# A nanobody against a Halobacillus post-transcriptional regulator

The surface this nanobody covers is built mostly from helices, with a short loop between them, and mixes aromatic and aliphatic side chains with charged ones. It belongs to a post-transcriptional regulator from Halobacillus dabanensis, shown here in what may be a single domain.

Target sequence: MDRNTLAYYLEDLWSKGFKLSDEDVQFIYFGKNSTNATEWKTIIALRMTLKIQKSFDPSFFISVLEYVSSPHIKQKRQAYEAIESRLSIAETTNH

Starting nanobody: QVQLVESGGGLVQPGGSLRLSCAASGFTLSRADVGWYRQAPGKQRELVARFYLSIMATYADSVKGRFTISGDNAKNTVYLQMNSLKPEDTAVYYCNAKISSFLTDSRREDYWGQGTQVTVSS

Here is the predicted structure of the unmutated complex.
């Protein structure tokens, strides 16, 4: 198994104590397919969802995944920068 | 203003059918993690069916094959079709929607309807 795949990442989360339900995992794959997301973009969306929400939140996950699935985002650095920039704008707007 | 309104409950004989509706206002239901819950007298509220962003449905084992969740995005409504009803399905049924968006304020919102009574008796 390629160590950079979504499947490997999910196994790694499980081994570290992040126990996603089978239904959550199934939804993660549905979300990836419905947005035509790459493996690495899906991993970033999931990682950021867990970091920000402290749990798997399906609606948050999809909103991040849709945001980073833009073809203009071609590198992991660009994806993280886009997410962090958007979070900064959202925080400022709500204050 | 956010609101969830359940309807479609009633009295039905064993083996009968009912369709519950959950209509939302103030947010887009197809962007939410929607659940149907039920609570019988003296029991804890339990998840019956879950509808992940109108894409994927899951069911409690006790209702698999008898209940079907579906949606009508144009009406901003989620349905629970309940077939082959049994006395043990008697409960107040609640619609729940959980929503959060990265694009707004990242806050998790958790909305509940007022419930609709389903009674299955001979």
């Amino acid at each position: 198994m390629d160590r950079n795949t979504l499947a490997y990442y999910l196994e790694d989360l499980w081994s570290k104590g992040f126990k996603l339900s089978d239904e959550d995992v199934q939804f993660i794959y549905f979300g990836k397919n419905s947005t035509n997301a790459t493996e690495w973009k899906t991993i970033i969306a999931l990682r950021m969802t867990l970091k920000i929400q402290k749990s798997f939140d399906p609606s948050f996950f999809i909103s991040v995944l849709e945001y980073v699935s833009s073809p203009h985002i071609k590198q992991k650095r660009q994806a993280y920068e886009a997410i962090e920039s958007r979070l900064s704008i959202a925080e400022t707007t709500n204050h | 203003q956010v609101q969830l309104v359940e309807s479609g409950g009633g009295l039905v004989q064993p083996g009968g059918s009912l369709r519950l509706s959950c209509a939302a206002s103030g947010f887009t239901l197809s962007r939410a993690d929607v659940g149907w819950y039920r609570q019988a007298p003296g029991k804890q509220r339990e998840l019956v069916a879950r509808f992940y962003l109108s894409i994927m449905a899951t069911y409690a084992d006790s209702v698999k094959g008898r209940f079907t969740i579906s949606g009508d995005n144009a009406k901003n409504t989620v349905y629970l079709q309940m077939n082959s009803l049994k006395p043990e399905d008697t409960a107040v049924y609640y619609c729940n929607a959980k929503i959060s968006s990265f694009l707004t304020d990242s806050r998790r919102e958790d909305y509940w309807g007022q419930g609709t009574q389903v009674t299955v008796s001979s």

All structures and binding effects here are computed, and none is measured. Residues are numbered sequentially along each chain, without an antibody numbering scheme. Each candidate is made from, and compared with, the best design so far, called the template.

## 1. I99M

What happens when the binder's Ile99, in CDR3, becomes methionine?

Prediction: I99M is expected to weaken binding. Both side chains only graze the target's Ser59, so the contacts do not explain the loss. Ile99 stays.

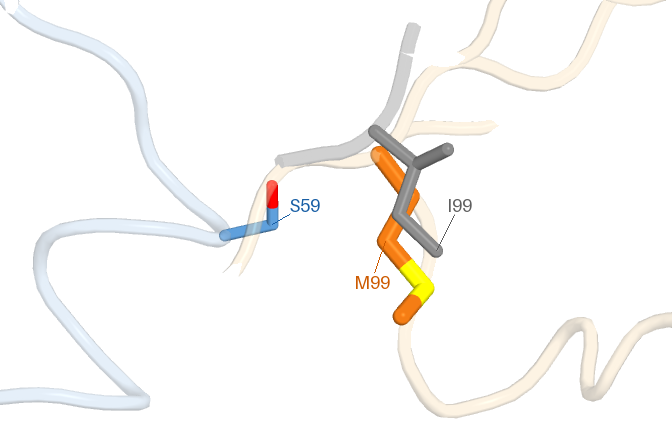
I99M beside the target's Ser59, with the old side chain gray, the new one orange and target residues blue. Only one of the repeated predictions is pictured each time, with dashes for its possible hydrogen bonds; the description keeps to bonds found in a majority of the models.

## 2. D105G

What does D105G, which removes a CDR3 side chain, do?

Prediction: This candidate is expected to be a stronger binder and becomes the template. Asp105 hardly reaches the target's Asn94, and glycine only brushes Phe60, Ala90 and Asn94. The gains come next door: the binder's Leu103 packs against Arg86, and its Thr104 makes a backbone hydrogen bond to Asn94. Glycine's flexibility may let the loop settle closer.

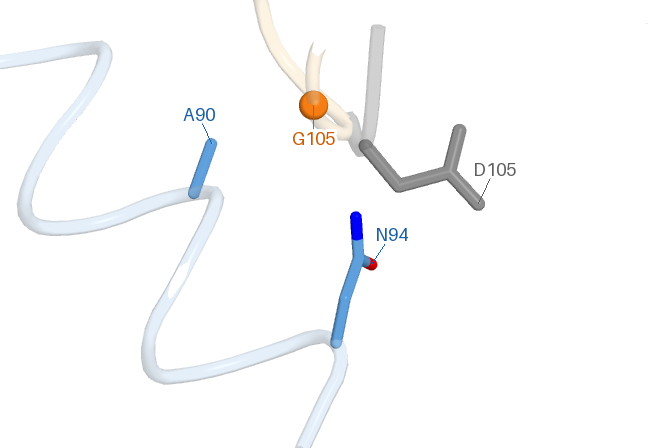
D105G with the target's Ala90 and Asn94.

## 3. S106T

Does one more methyl group in CDR3, from S106T, matter?

Prediction: Binding is predicted to stay about the same. Threonine keeps serine's backbone hydrogen bond to the target's Gln53 and adds packing against Ile52, apparently to little effect. The template keeps Ser106.

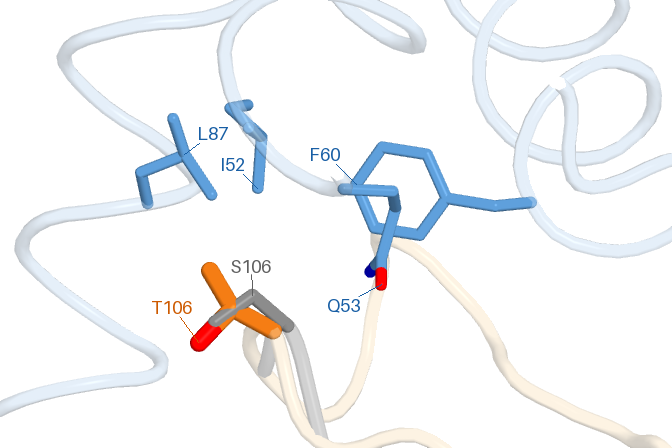
S106T with the target's Ile52, Gln53, Phe60 and Leu87.

## 4. Y52W

How does the larger ring of Y52W fare in CDR2?

Prediction: Y52W is predicted to strengthen binding and is carried forward. Tyrosine packs against the target's Glu23, Phe27 and Pro58 and hydrogen-bonds to Asp24. Tryptophan gives up that bond but packs against all four, suggesting that broad ring contact is worth more here.

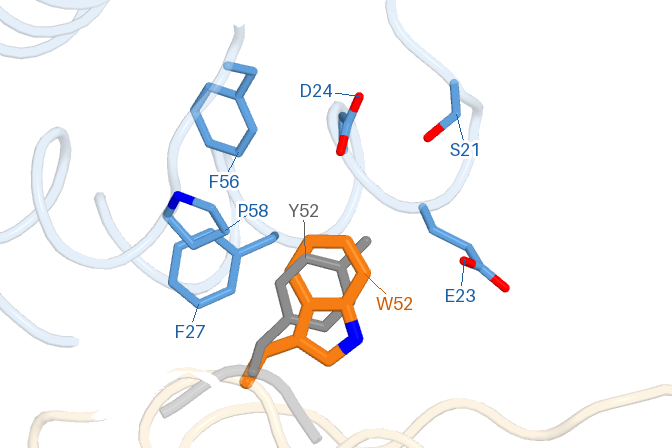
Y52W with the target's Glu23, Asp24, Phe27 and Pro58.

## 5. L53R

What follows when L53R puts a positive charge in CDR2?

Prediction: A far weaker binder is expected, with no reliable model of the complex. Leu53 sits against the target's Phe27, Pro58, Ser59 and Ile62, a mostly nonpolar patch that probably cannot accommodate a long, charged side chain. Leucine stays.

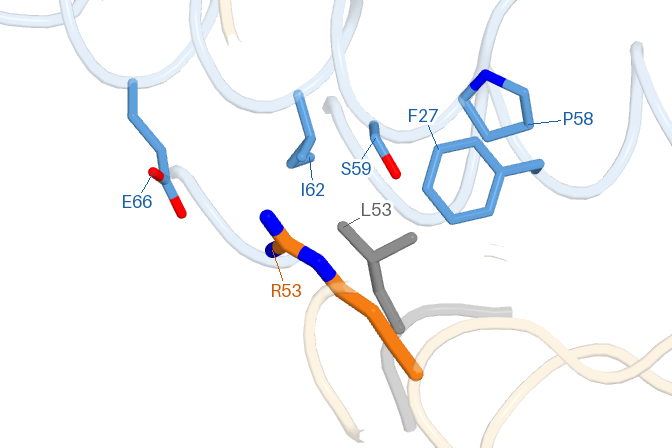
L53R with the target's Phe27, Pro58, Ser59, Ile62 and Glu66.

## 6. R31K+T104Y

What comes of pairing R31K in CDR1 with T104Y in CDR3?

Prediction: Little change in binding is expected, and neither mutation is kept. Lysine preserves arginine's salt bridge to the target's Glu66. Thr104 only skims Ala90 in this template, while Tyr104 makes a backbone hydrogen bond to Asn94, which needs no ring. Both mutations may be neutral, or their effects may cancel.

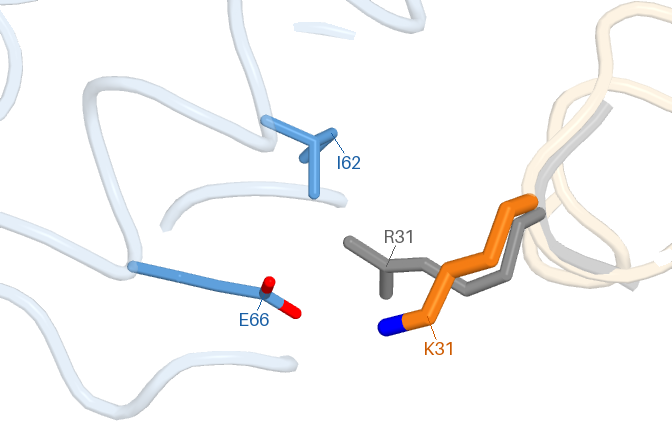
R31K with the target's Ile62 and Glu66.

## 7. T104F+G105D

How do the neighboring CDR3 mutations T104F+G105D behave together?

Prediction: The pair is predicted to weaken binding greatly, leaving the binder's placement uncertain. In the template, Thr104 and Gly105 lie lightly against the target's Ala90, with glycine also near Phe60 and Leu87. Restoring aspartate undoes an earlier gain, but the starting design tolerates it, and the previous candidate tolerates a ring at 104. The combination may strain the loop; neither mutation is kept.

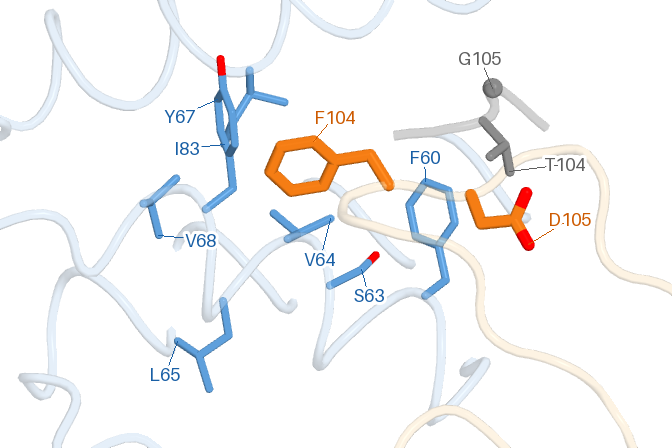
T104F+G105D laid onto the template's pose, with target residues including Phe60, Ser63, Val64 and Tyr67.

## 8. W52D

What if W52D places a small acid in CDR2?

Prediction: This candidate is expected to be a much weaker binder, and its pose cannot be trusted. Aspartate removes the ring that covers the target's Phe27 and Pro58, and would bring negative charge near Glu23 and Asp24. Lost packing and repulsion probably both contribute, and Trp52 remains.

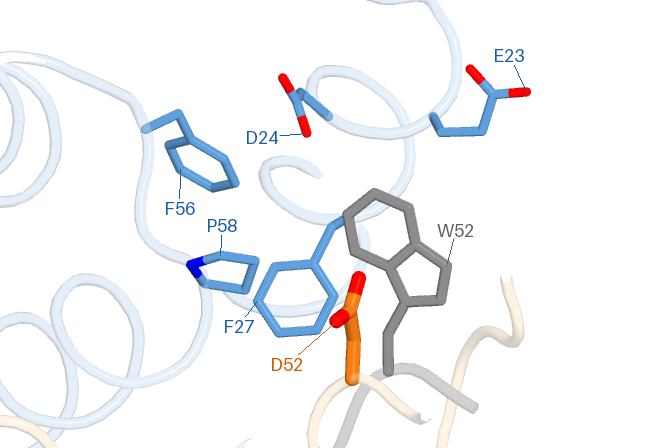
W52D with the target's Glu23, Asp24, Phe27 and Pro58.

## 9. M56F

What does trading one hydrophobic CDR2 residue for another, M56F, achieve?

Prediction: M56F is predicted to weaken binding sharply, and no dependable pose emerges. Met56 lies along the target's Glu23, Gln26, Phe27 and Phe30. Its flexible chain can presumably follow that helix in a way a rigid ring cannot. Methionine stays.

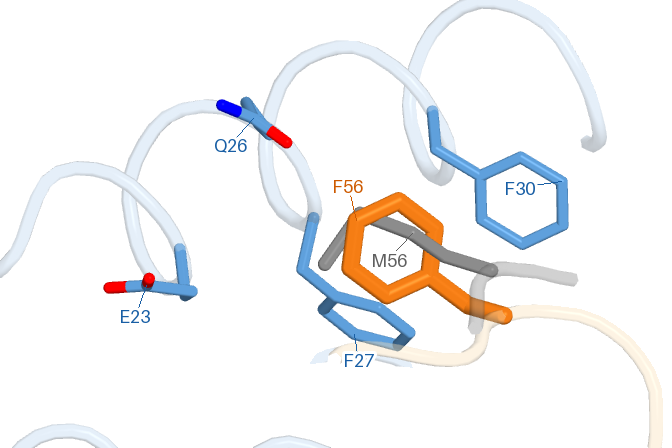
M56F with the target's Glu23, Gln26, Phe27 and Phe30.

## 10. L103Y

How does CDR3 respond to the aromatic ring of L103Y?

Prediction: Predicted binding is essentially unchanged. Both residues pack against the target's Tyr67 and Arg86, although tyrosine lacks leucine's backbone hydrogen bond to Arg86. The site seems to accept either shape, and Leu103 is retained.

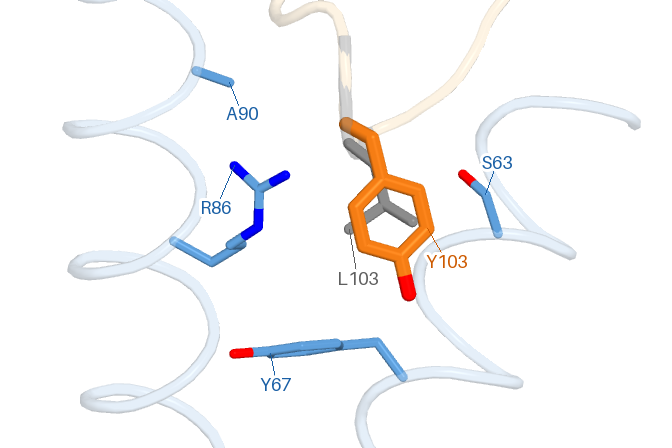
L103Y with the target's Ser63, Tyr67, Arg86 and Ala90.

## 11. D33F

What happens when D33F swaps an acid for a ring in CDR1?

Prediction: Binding is expected to weaken drastically, with no credible docked arrangement. Asp33 makes only glancing contact with the target's Pro58, so lost contacts hardly explain this. Phenylalanine may crowd the interface or disturb the binder's own loops. Asp33 stays.

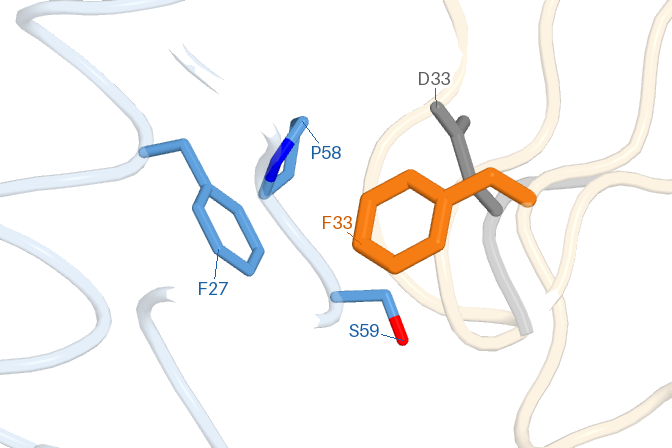
D33F with the target's Phe27, Pro58 and Ser59.

## 12. L53V+F102L

What results from shrinking side chains in CDR2 and CDR3 together, with L53V+F102L?

Prediction: The pair is predicted to strengthen binding, and both mutations enter the template. Val53 keeps leucine's contacts with the target's Phe27, Pro58, Ser59 and Ile62. Leu102 stops packing against Ser63 but retains the backbone hydrogen bond to it, and still nestles among Phe60, Val64, Tyr67, Ile83, Arg86 and Leu87.

Elsewhere, the binder's Ile55 now reaches Ile62, and its Ser100 regains a hydrogen bond to Gln53. Smaller side chains may let the surfaces fit more closely, though neither mutation can be credited alone.

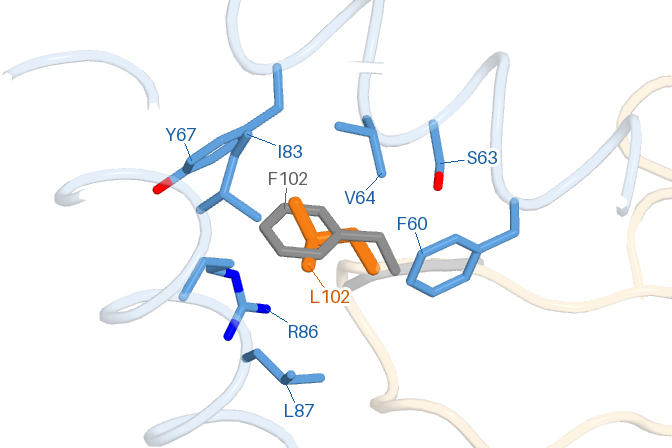
F102L with the target's Phe60, Ser63, Val64, Tyr67, Ile83, Arg86 and Leu87.

## 13. T58A

What is the effect of trimming a CDR2 side chain with T58A?

Prediction: A weaker binder is expected, so Thr58 stays. Threonine packs against the target's Glu23, which alanine scarcely reaches. The binder's Arg108 also loses a hydrogen bond to the backbone of the target's Gln53, perhaps because the whole binder shifts.

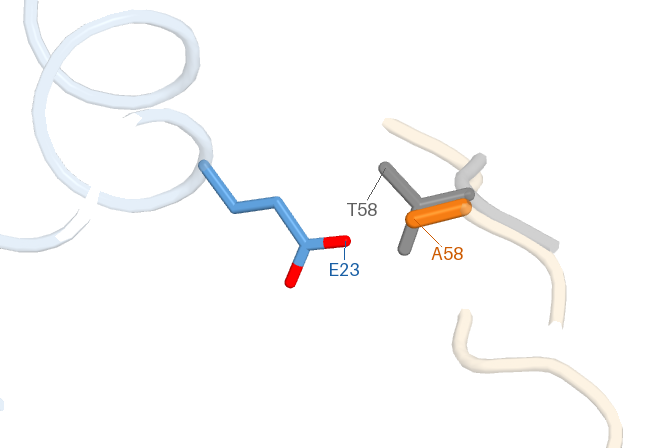
T58A with the target's Glu23.

## 14. D33M+L102E

How does the binder fare with D33M in CDR1 and L102E in CDR3?

Prediction: Together they are predicted to weaken binding severely; the pose is unreliable and both are discarded. Glutamate would put a charge in the largely hydrophobic pocket that Leu102 fills, among the target's Phe60, Val64, Ile83 and Leu87. Yet Asp33, just touching Pro58 and Ser59, has already proved sensitive to replacement, so either mutation could be responsible.

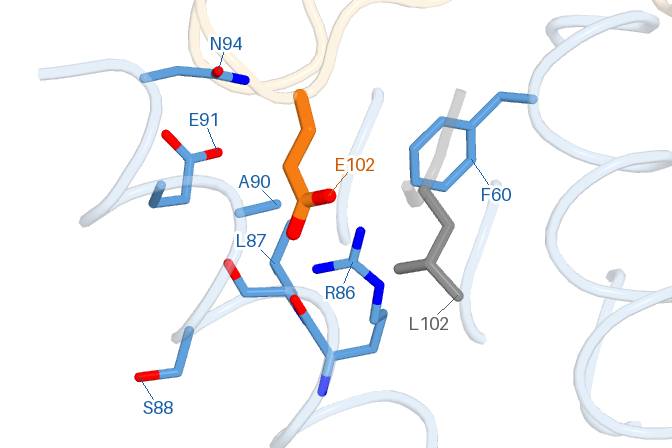
L102E laid onto the template's pose, with target residues including Phe60, Arg86, Leu87 and Ala90.

## 15. V53I

What does the extra carbon of V53I bring to CDR2?

Prediction: V53I is expected to weaken binding, and valine is kept. Isoleucine touches the same target residues, Phe27, Pro58, Ser59 and Ile62, so the contacts give no explanation. Limited room would be consistent with the results for leucine and arginine too.

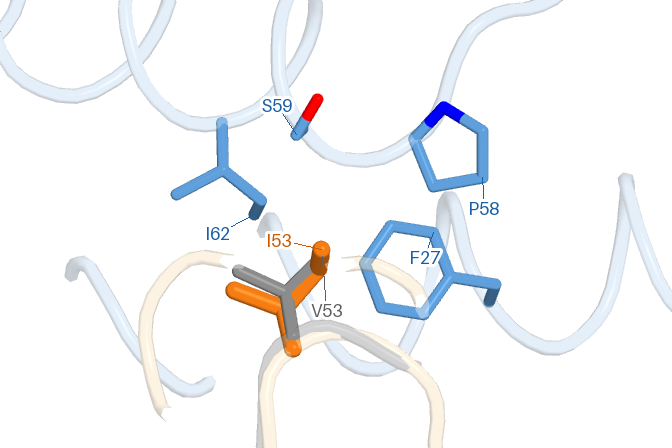
V53I with the target's Phe27, Pro58, Ser59 and Ile62.

## 16. S101I

What changes when S101I makes a CDR3 position hydrophobic?

Prediction: This candidate is expected to bind about as well as the template. Serine lies just within reach of the target's Phe60 and Ser63, while isoleucine packs against Ser63. That polar neighbor probably offers a hydrophobic side chain little, and Ser101 stays.

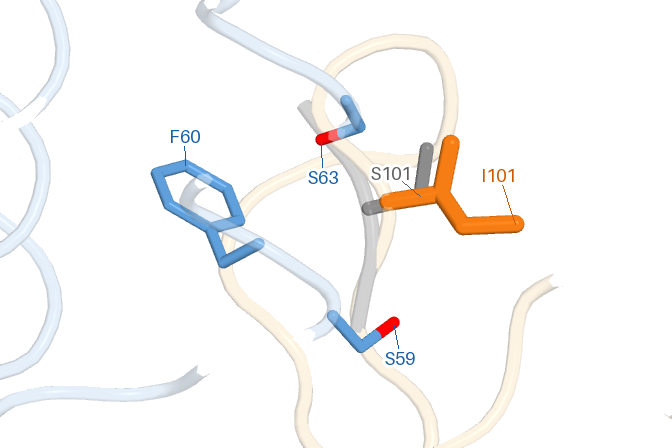
S101I with the target's Ser59, Phe60 and Ser63.

## What this target wants from a binder

The best design is candidate 12, carrying Y52W+L53V+F102L+D105G. It is expected to be a far stronger binder than the starting nanobody, and its interface is modelled with confidence.

Final sequence: QVQLVESGGGLVQPGGSLRLSCAASGFTLSRADVGWYRQAPGKQRELVARFWVSIMATYADSVKGRFTISGDNAKNTVYLQMNSLKPEDTAVYYCNAKISSLLTGSRREDYWGQGTQVTVSS

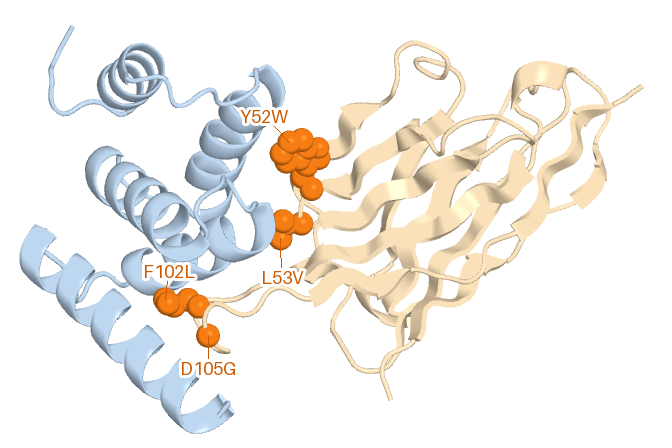
The final complex, with the target pale blue, the binder pale orange and side chains that differ from the start as orange spheres.

The predictions favor two well-fitted hydrophobic contacts. In CDR2, the binder covers the target's Phe27, Phe30, Pro58 and Ile62 with a broad ring at 52, a compact valine at 53, Ile55 and a flexible methionine at 56, while Thr58 rests against Glu23. In CDR3, leucine at 102 fills the pocket around the target's Phe60, Val64, Ile83 and Leu87, leucine or tyrosine at 103 meets Tyr67 and Arg86, and glycine is preferred to aspartate at 105.

Polar contacts surround these patches in the model. The binder's Arg31 pairs with Glu66 and its Arg108 with Asp57, while its Ser100 hydrogen-bonds to Gln53 and the backbone of Phe60. Positions 100 and 108 are never varied, so their importance is inferred from structure alone.

The predictions argue against aspartate at binder position 52, arginine or isoleucine at 53, phenylalanine at 33 or 56, alanine at 58 and methionine at 99. Charge at 102 is suspect, though tested only in a pair. Extra packing at 101 or 106 brings no clear predicted gain, so fit appears to matter more than added bulk.